The target was a bacterial macro domain-containing protein, from a fold family known for recognizing ADP-ribose.

Target sequence: MIEAGTGDLLKADVEALVNAVNTEGVMGKGIALQFKQAFPGNFKAYKQACDRKEVRPGSMFVFDQKGLAGAPRYIINFPTKRHWRSPSRIEDVESGLVDLVRVIQELRISSIAVPALGCGNGGLSWSEVEPLITAALGNLEGVRLMLFAPAGESLR

The starting design, a 68-residue minibinder: SREELKAFAEARIDAIQDELERKWPDDGADGPNGPPKPGSFESDSNDPEYRALEQAIRANRAMLIALR

Predicted starting complex, target first:
């Protein structure tokens, strides 16, 4: 079932948080900067992977926090920009969502918080992105989706 | 040594990215220095200093890949 996320995505009570990232190893602004500040271990791993060209559009970079109490188990870094100064491409959101479904199923994730992928600094419209997210994730059995729309917009 | 070369390349990339973030802040469409105009996403990429720093990052990443 899809839930409307409100407030701070980073504080959502879910197993996995999705972070919208670029492939260059910079979390410099917006929600990505909040992730860098809140989860420095995730940033370090993501940065090292980017330096080795291991973070690519269409593939999730998953950081496992090893289940500390009260913290999300997984930070899923979802590449929505190919460079921190470049816009998002809808096809990268589409291919990334295919891999996100694979990760959810492989790790048996039952609750996940997802931001408005590519819609902030990425420049994609919510009317384009929301249907893609709901089609990919909305009918996964046993998965609670908390979906955070851009400021001033709503689900559906 | 191989480990020393990897550490050097990683440290160099970090220093260069710190410089890039200071001089060309992330996606500053509404940034404090006046935004890059609509349609000018890559305008800073024509700056010779910006290009030189990006090229240095690519060279050090190529070294890390070769050393893997």

The site on the target combined a charged helical stretch, carrying K47, D51 and R52, with loops presenting E24, V26, K29, K53 and the run of H83, W84 and R85. The binder met it with three helices and the loop following the first. All structures and binding effects described here came from computation rather than measurement.

## Mutant 1: E54K

E54K was predicted to be deleterious relative to the start, the initial running best. In binder helix 3, E54 had hydrogen-bonded to target H83. Lysine reverses the charge and cannot accept a hydrogen bond, a plausible cause, although the mutant gave no reliable pose to inspect.

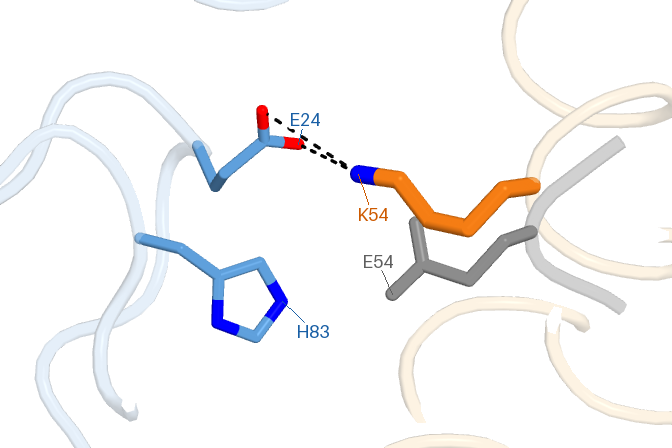
E54K near target E24 and H83, with the old side chain in gray, the new in orange and target residues in blue. Here and below, any dashes link polar atoms that lie close in one sampled model; the text follows the consensus of the predictions, so the two can differ.

## Mutant 2: D14R/L20I

By the score, D14R/L20I was inferior to the running best. In helix 1, D14 had formed a salt bridge with target K47, and L20 had rested against target W84. The mutant could not be placed with confidence. Arginine may have repelled the lysine, or the branched isoleucine may have fitted poorly.

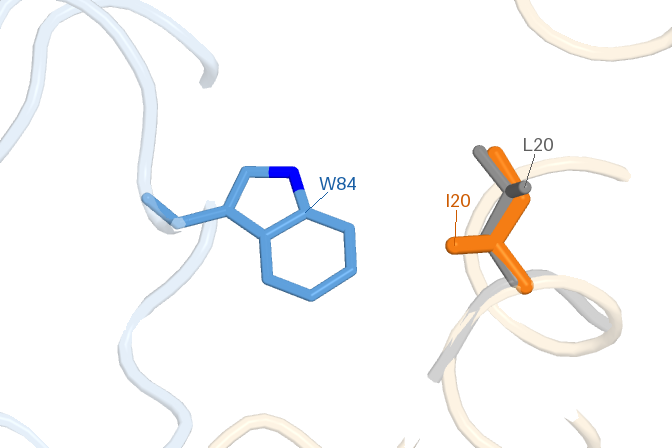
L20I beside target W84, with the mutant laid onto the earlier pose.

## Mutant 3: R61L

The model made R61L less likely to bind. From helix 3, R61 had formed salt bridges with target E24 and D51 and a hydrogen bond to the E24 backbone. A leucine side chain can do none of this, which probably explains why no dependable complex emerged.

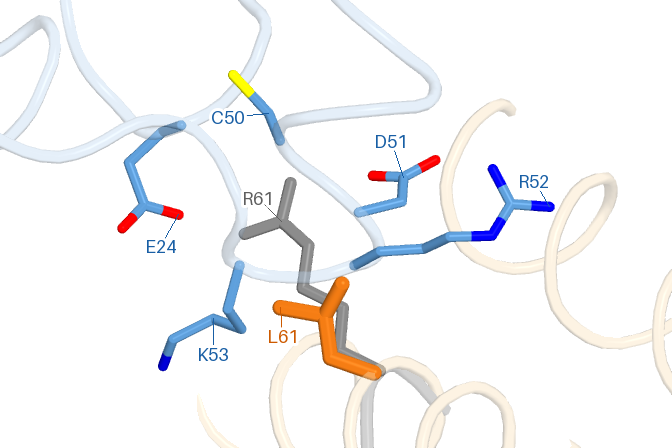
R61L superimposed on the earlier pose, near target E24, D51 and R52.

## Mutant 4: D14I/E54K

D14I/E54K was predicted to be deleterious, and its placement was uncertain. It removed the acids that had engaged target K47 and H83. Since E54K had already scored poorly alone, the pair said little about isoleucine at binder position 14.

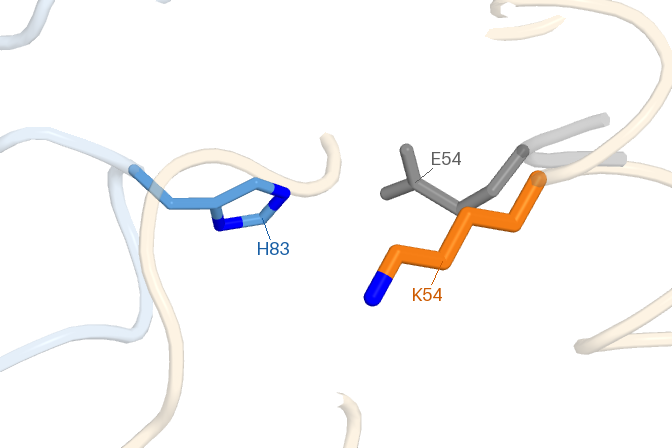
E54K beside target H83, with the double mutant overlaid on the earlier pose.

## Mutant 5: D27W/E42Q

The pair D27W/E42Q was inferior by the score. Binder loop residue D27 had only grazed target W84 and R85, while E42 in helix 2 had no lasting partner. These sparse contacts did not explain why the mutant lacked a convincing pose.

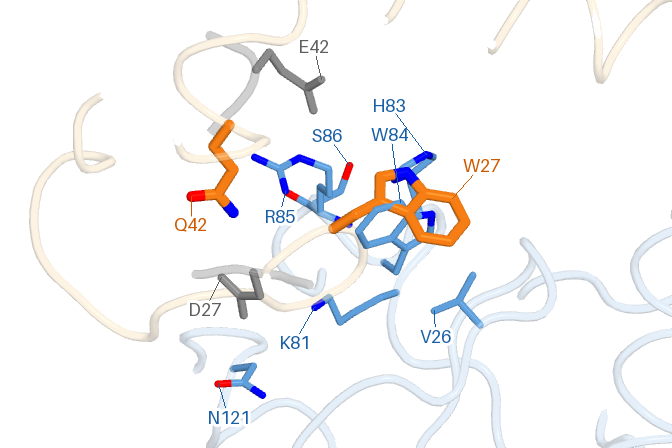
D27W/E42Q laid onto the earlier pose, with target H83, W84 and R85.

## Mutant 6: I13Q

With I13Q, the design was less likely to bind, by the model. I13 in helix 1 had lain against target D51, and the mutant found no clear binding mode. Despite the charged neighbor, nonpolar packing may have mattered more here than the hydrogen bonds glutamine could offer.

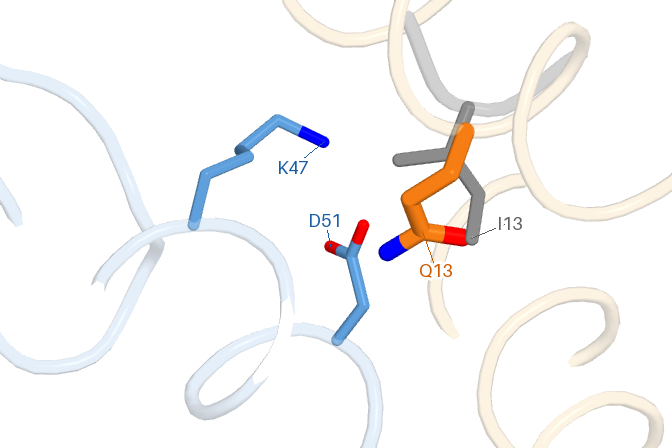
I13Q overlaid on the earlier pose, next to target K47 and D51.

## Mutant 7: E42T/D44N

Together, E42T/D44N in helix 2 were predicted to be deleterious. Binder E42 had no persistent contact, but D44 had leaned on target R85 and formed a salt bridge with it. Losing that charge was the natural suspect, though D44N was never tried alone and the mutant's pose was unreliable.

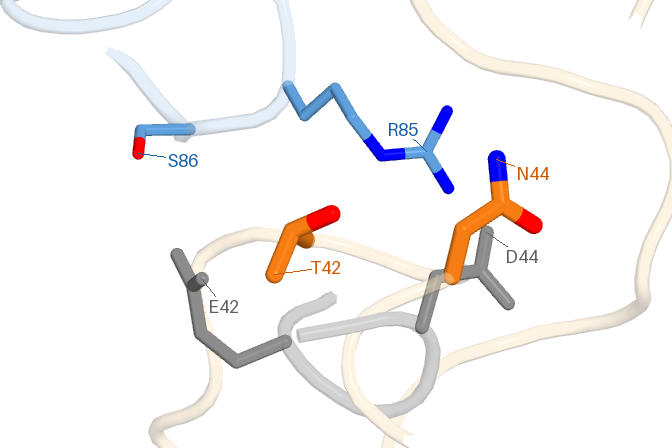
E42T/D44N on the earlier pose, near target R85 and S86.

## Mutant 8: F41Q

F41Q was predicted to be neutral and was not kept. Both side chains at this helix 2 position merely brushed target R85, suggesting that the ring contributed little at this stage. The pose shifted, and binder R61 came near the similarly charged target K47.

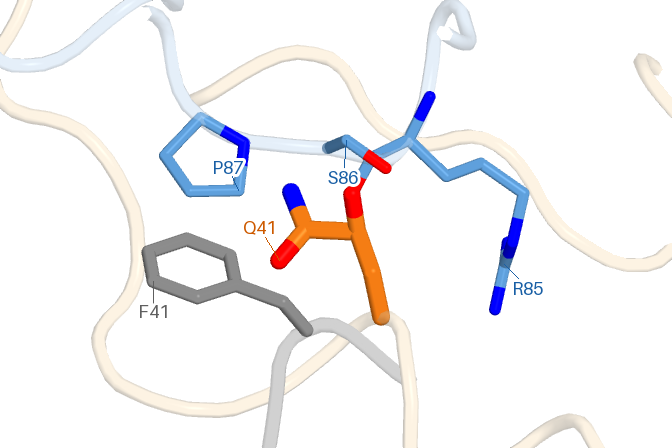
F41Q with target R85, S86 and P87.

## Mutant 9: D26W/R61Y

D26W/R61Y scored as inferior and gave no trustworthy pose. Binder loop residue D26 had sat against target K29 and W84, while R61 had paired with target E24 and D51. As with leucine, losing the positive charge at position 61 could have sufficed, but the bulky tryptophan may have contributed.

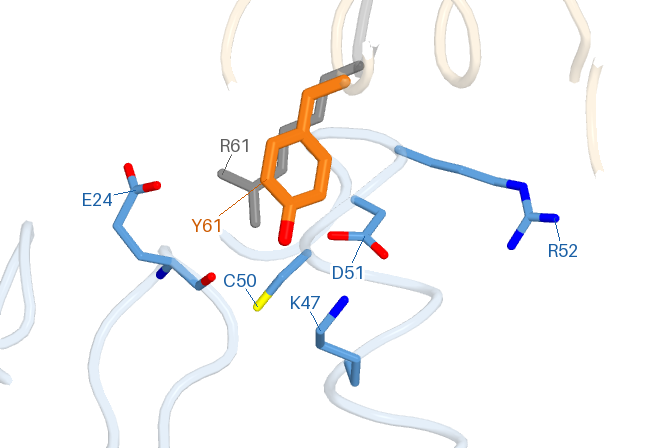
R61Y superimposed on the earlier pose, among target E24, K47 and D51.

## Mutant 10: Y50S

The prediction for Y50S was neutral, so the start remained the running best. In helix 3, tyrosine had packed against target R85, and serine hydrogen-bonded to it instead. In the shifted pose, binder E54 also paired with target R85 and binder P36 met target G123, while binder R61 approached target K47. The gains and losses apparently balanced.

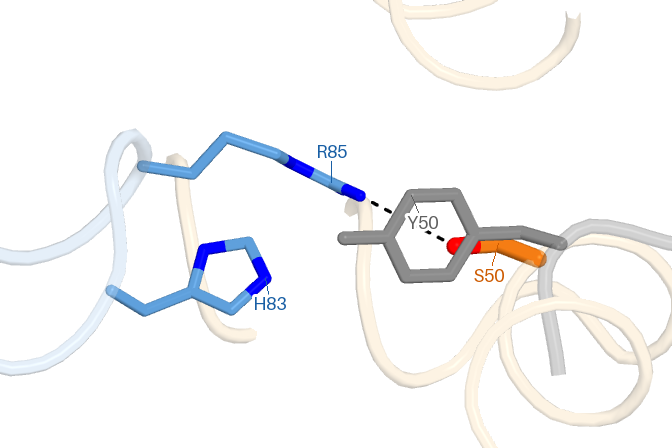
Y50S beside target H83 and R85.

## Mutant 11: Q17Y

By the model, Q17Y was less likely to bind. Q17 in helix 1 had hydrogen-bonded to target K47 and the backbone of target E24. An amide can donate and accept at once, in a geometry the larger tyrosine probably could not reproduce. The mutant's position remained unresolved.

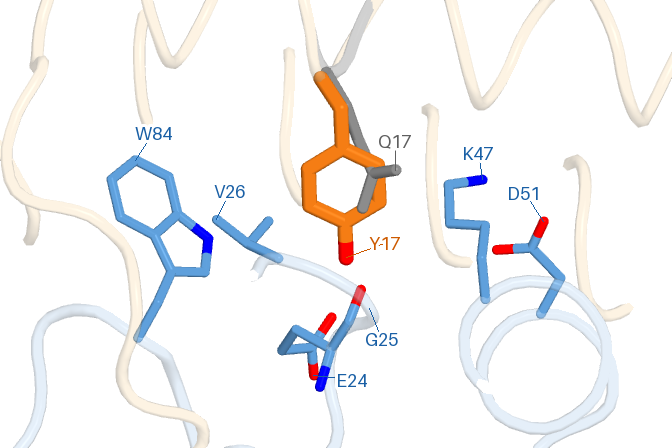
Q17Y laid onto the earlier pose, near target E24, V26 and K47.

## Mutant 12: R68D

R68D was predicted to be strongly beneficial and became the running best. At the binder's C-terminus, arginine had found no stable partner, whereas aspartate lay against target R52 and formed a salt bridge. Complementing that positive charge probably drove the gain, even though binder R61 now sat close to target K47.

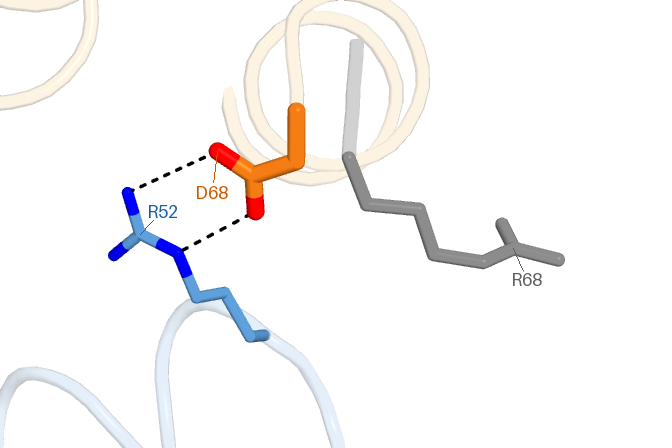
R68D next to target R52.

## Mutant 13: W24F/A29E

Added to R68D, W24F/A29E was inferior by the score. Both positions lay in the binder's long loop. F24 kept the backbone hydrogen bond to target R85, and binder P25 gained one. A29 had skimmed target N121, and E29 only lightly touched that residue and target K29. These contacts left the decline unexplained.

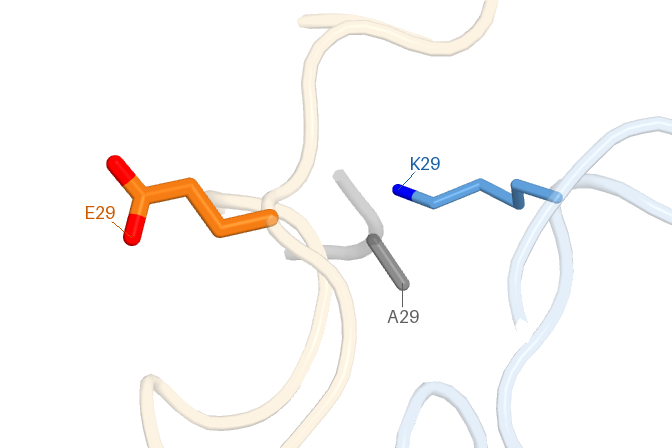
A29E near target K29, with the old binder laid onto the new pose.

## Mutant 14: E21M/R58E

E21M/R58E was far superior by the score and was carried forward with R68D. In helix 1, E21 had contacted target W84 in the running best; methionine reached both V26 and W84 of the target, a nonpolar patch suited to its flexible, greasy chain. In helix 3, R58E traded a salt bridge with target E24 for one with target K53, although it left an acid near E24.

Binder N33 and P35 also settled against target G30 and N121, respectively. Binder R61 lost its salt bridge with target D51 but also its unfavorable proximity to target K47. Neither substitution was tested alone, so the credit belonged to the pair.

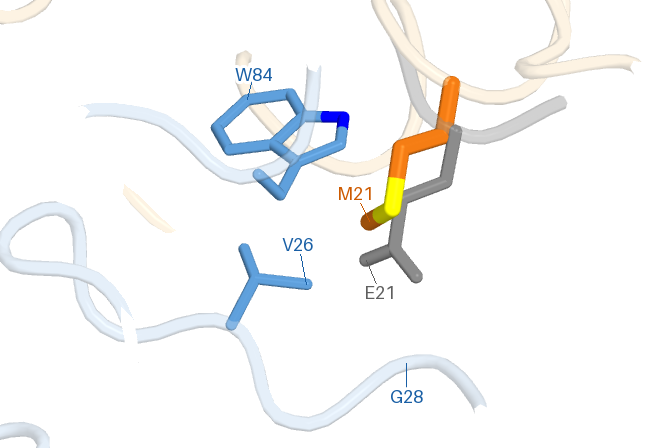
E21M with target V26, G28 and W84.

## Mutant 15: D14W

Against the new running best, D14W was predicted to be neutral and was not retained. The helix 1 aspartate had paired with target K47 while lying near the acidic target D51; tryptophan packed against K47 instead. Binder R61 regained its bridge to target D51, while binder N33 and I65 lost contacts with target G30 and K53. New packing and reduced repulsion may have offset the losses.

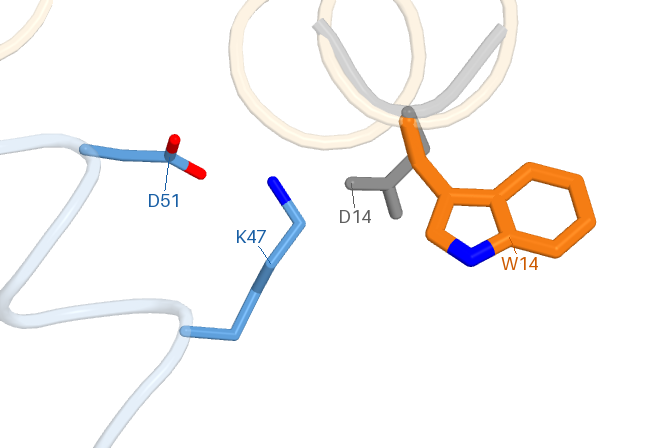
D14W beside target K47 and D51.

## Mutant 16: D26K

D26K left the design less likely to bind, by the model. In the running best, this loop aspartate formed a salt bridge with target K29 and rested on target R85. Lysine lost both contacts and approached target K81. Binder N33 and G34 also let go of target G30 and K29, although binder W24 gained a backbone hydrogen bond to target R85. A positive charge seemed ill-suited to such basic surroundings.

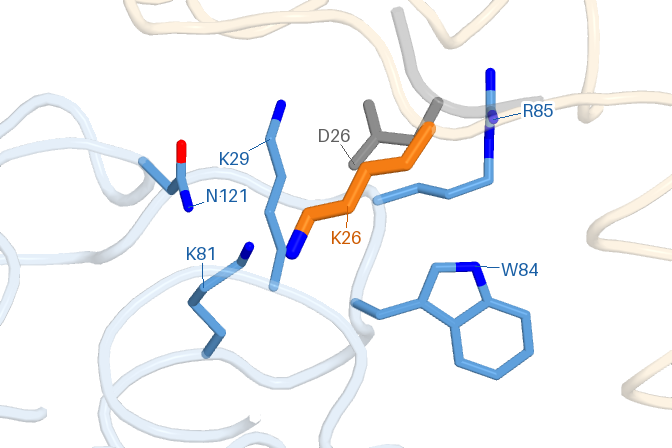
D26K among target K29, K81 and R85.

## Mutant 17: Q17F/P36Q

Q17F/P36Q was predicted to be strongly deleterious. Phenylalanine touched target V26 but gave up the hydrogen bonds to target E24 and K47. In the loop, P36 had lain against target R85, whereas glutamine found no consistent partner. Binder L20 and N33 also lost target W84 and G30, though binder R61 recovered its bridge to target D51. The result echoed Q17Y, but either substitution could have contributed.

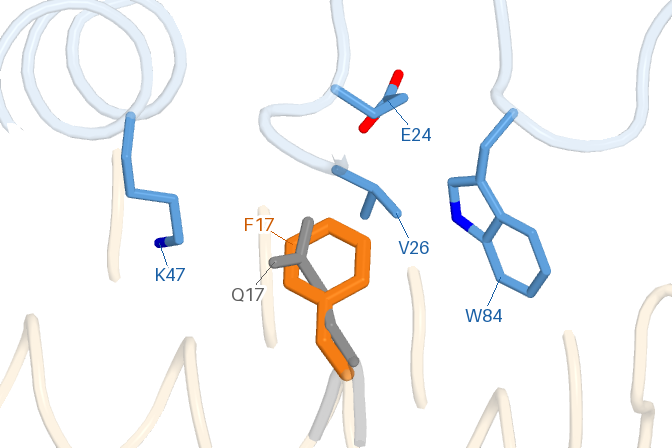
Q17F with target E24, V26, K47 and W84.

## Mutant 18: D26E/F41Y

D26E/F41Y came out neutral in the prediction and was not adopted. Glutamate preserved the loop's salt bridge with target K29, though not its contact with target R85. Tyrosine lay against target H83 and R85, as phenylalanine by then did. Binder N33 and P35 lost some packing, but conserving the charge and the ring was apparently enough.

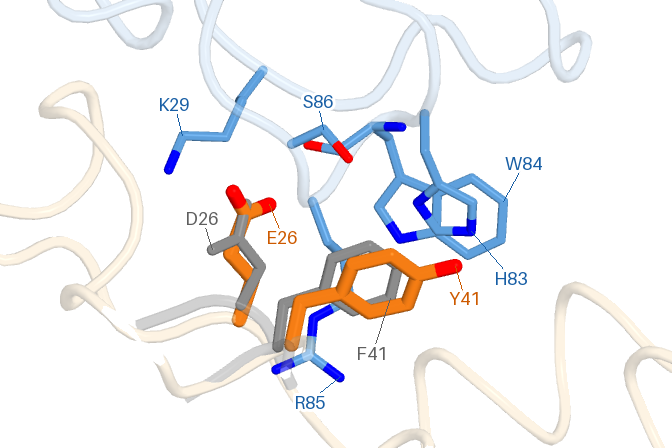
D26E/F41Y near target K29, H83 and R85.

## The final design and the target's preferences

The overall best was mutant 14, carrying E21M/R58E/R68D. It was far superior to the start by the score, and its interface was modelled with confidence.

Final sequence: SREELKAFAEARIDAIQDELMRKWPDDGADGPNGPPKPGSFESDSNDPEYRALEQAIEANRAMLIALD

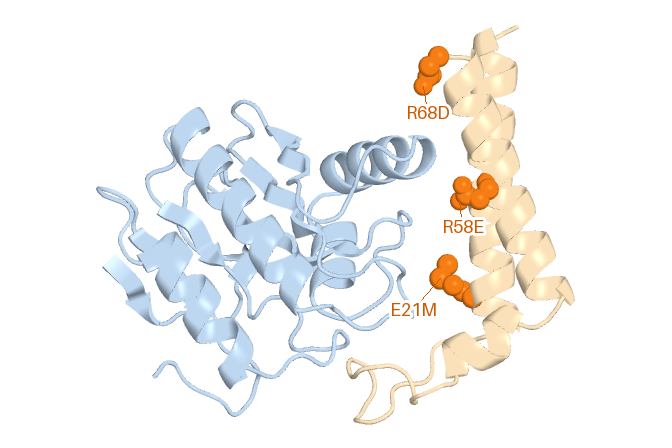
The final complex, with the target in pale blue, the binder in pale orange and side chains that differ from the start as orange spheres.

The predictions favored a binder that met the target's basic residues with acids: E10 and D68 at target R52, aspartate or glutamate at position 26 for target K29, and D44 at target R85. They also favored, as a pair, E58 facing target K53 and a nonpolar M21 on target V26 and W84. Binder I13, L20, L64 and I65 supplied further packing. The polar anchors appeared to be an amide at binder position 17 for target E24 and K47, an acid at 54 for target H83, and arginine at 61 beside target E24 and D51.

The binder tolerated tryptophan at 14, glutamine or tyrosine at 41 and serine at 50, in the backgrounds tried. The predictions argued against lysine at 26 or 54, an aromatic ring at 17, glutamine at 13 and giving up the arginine at 61.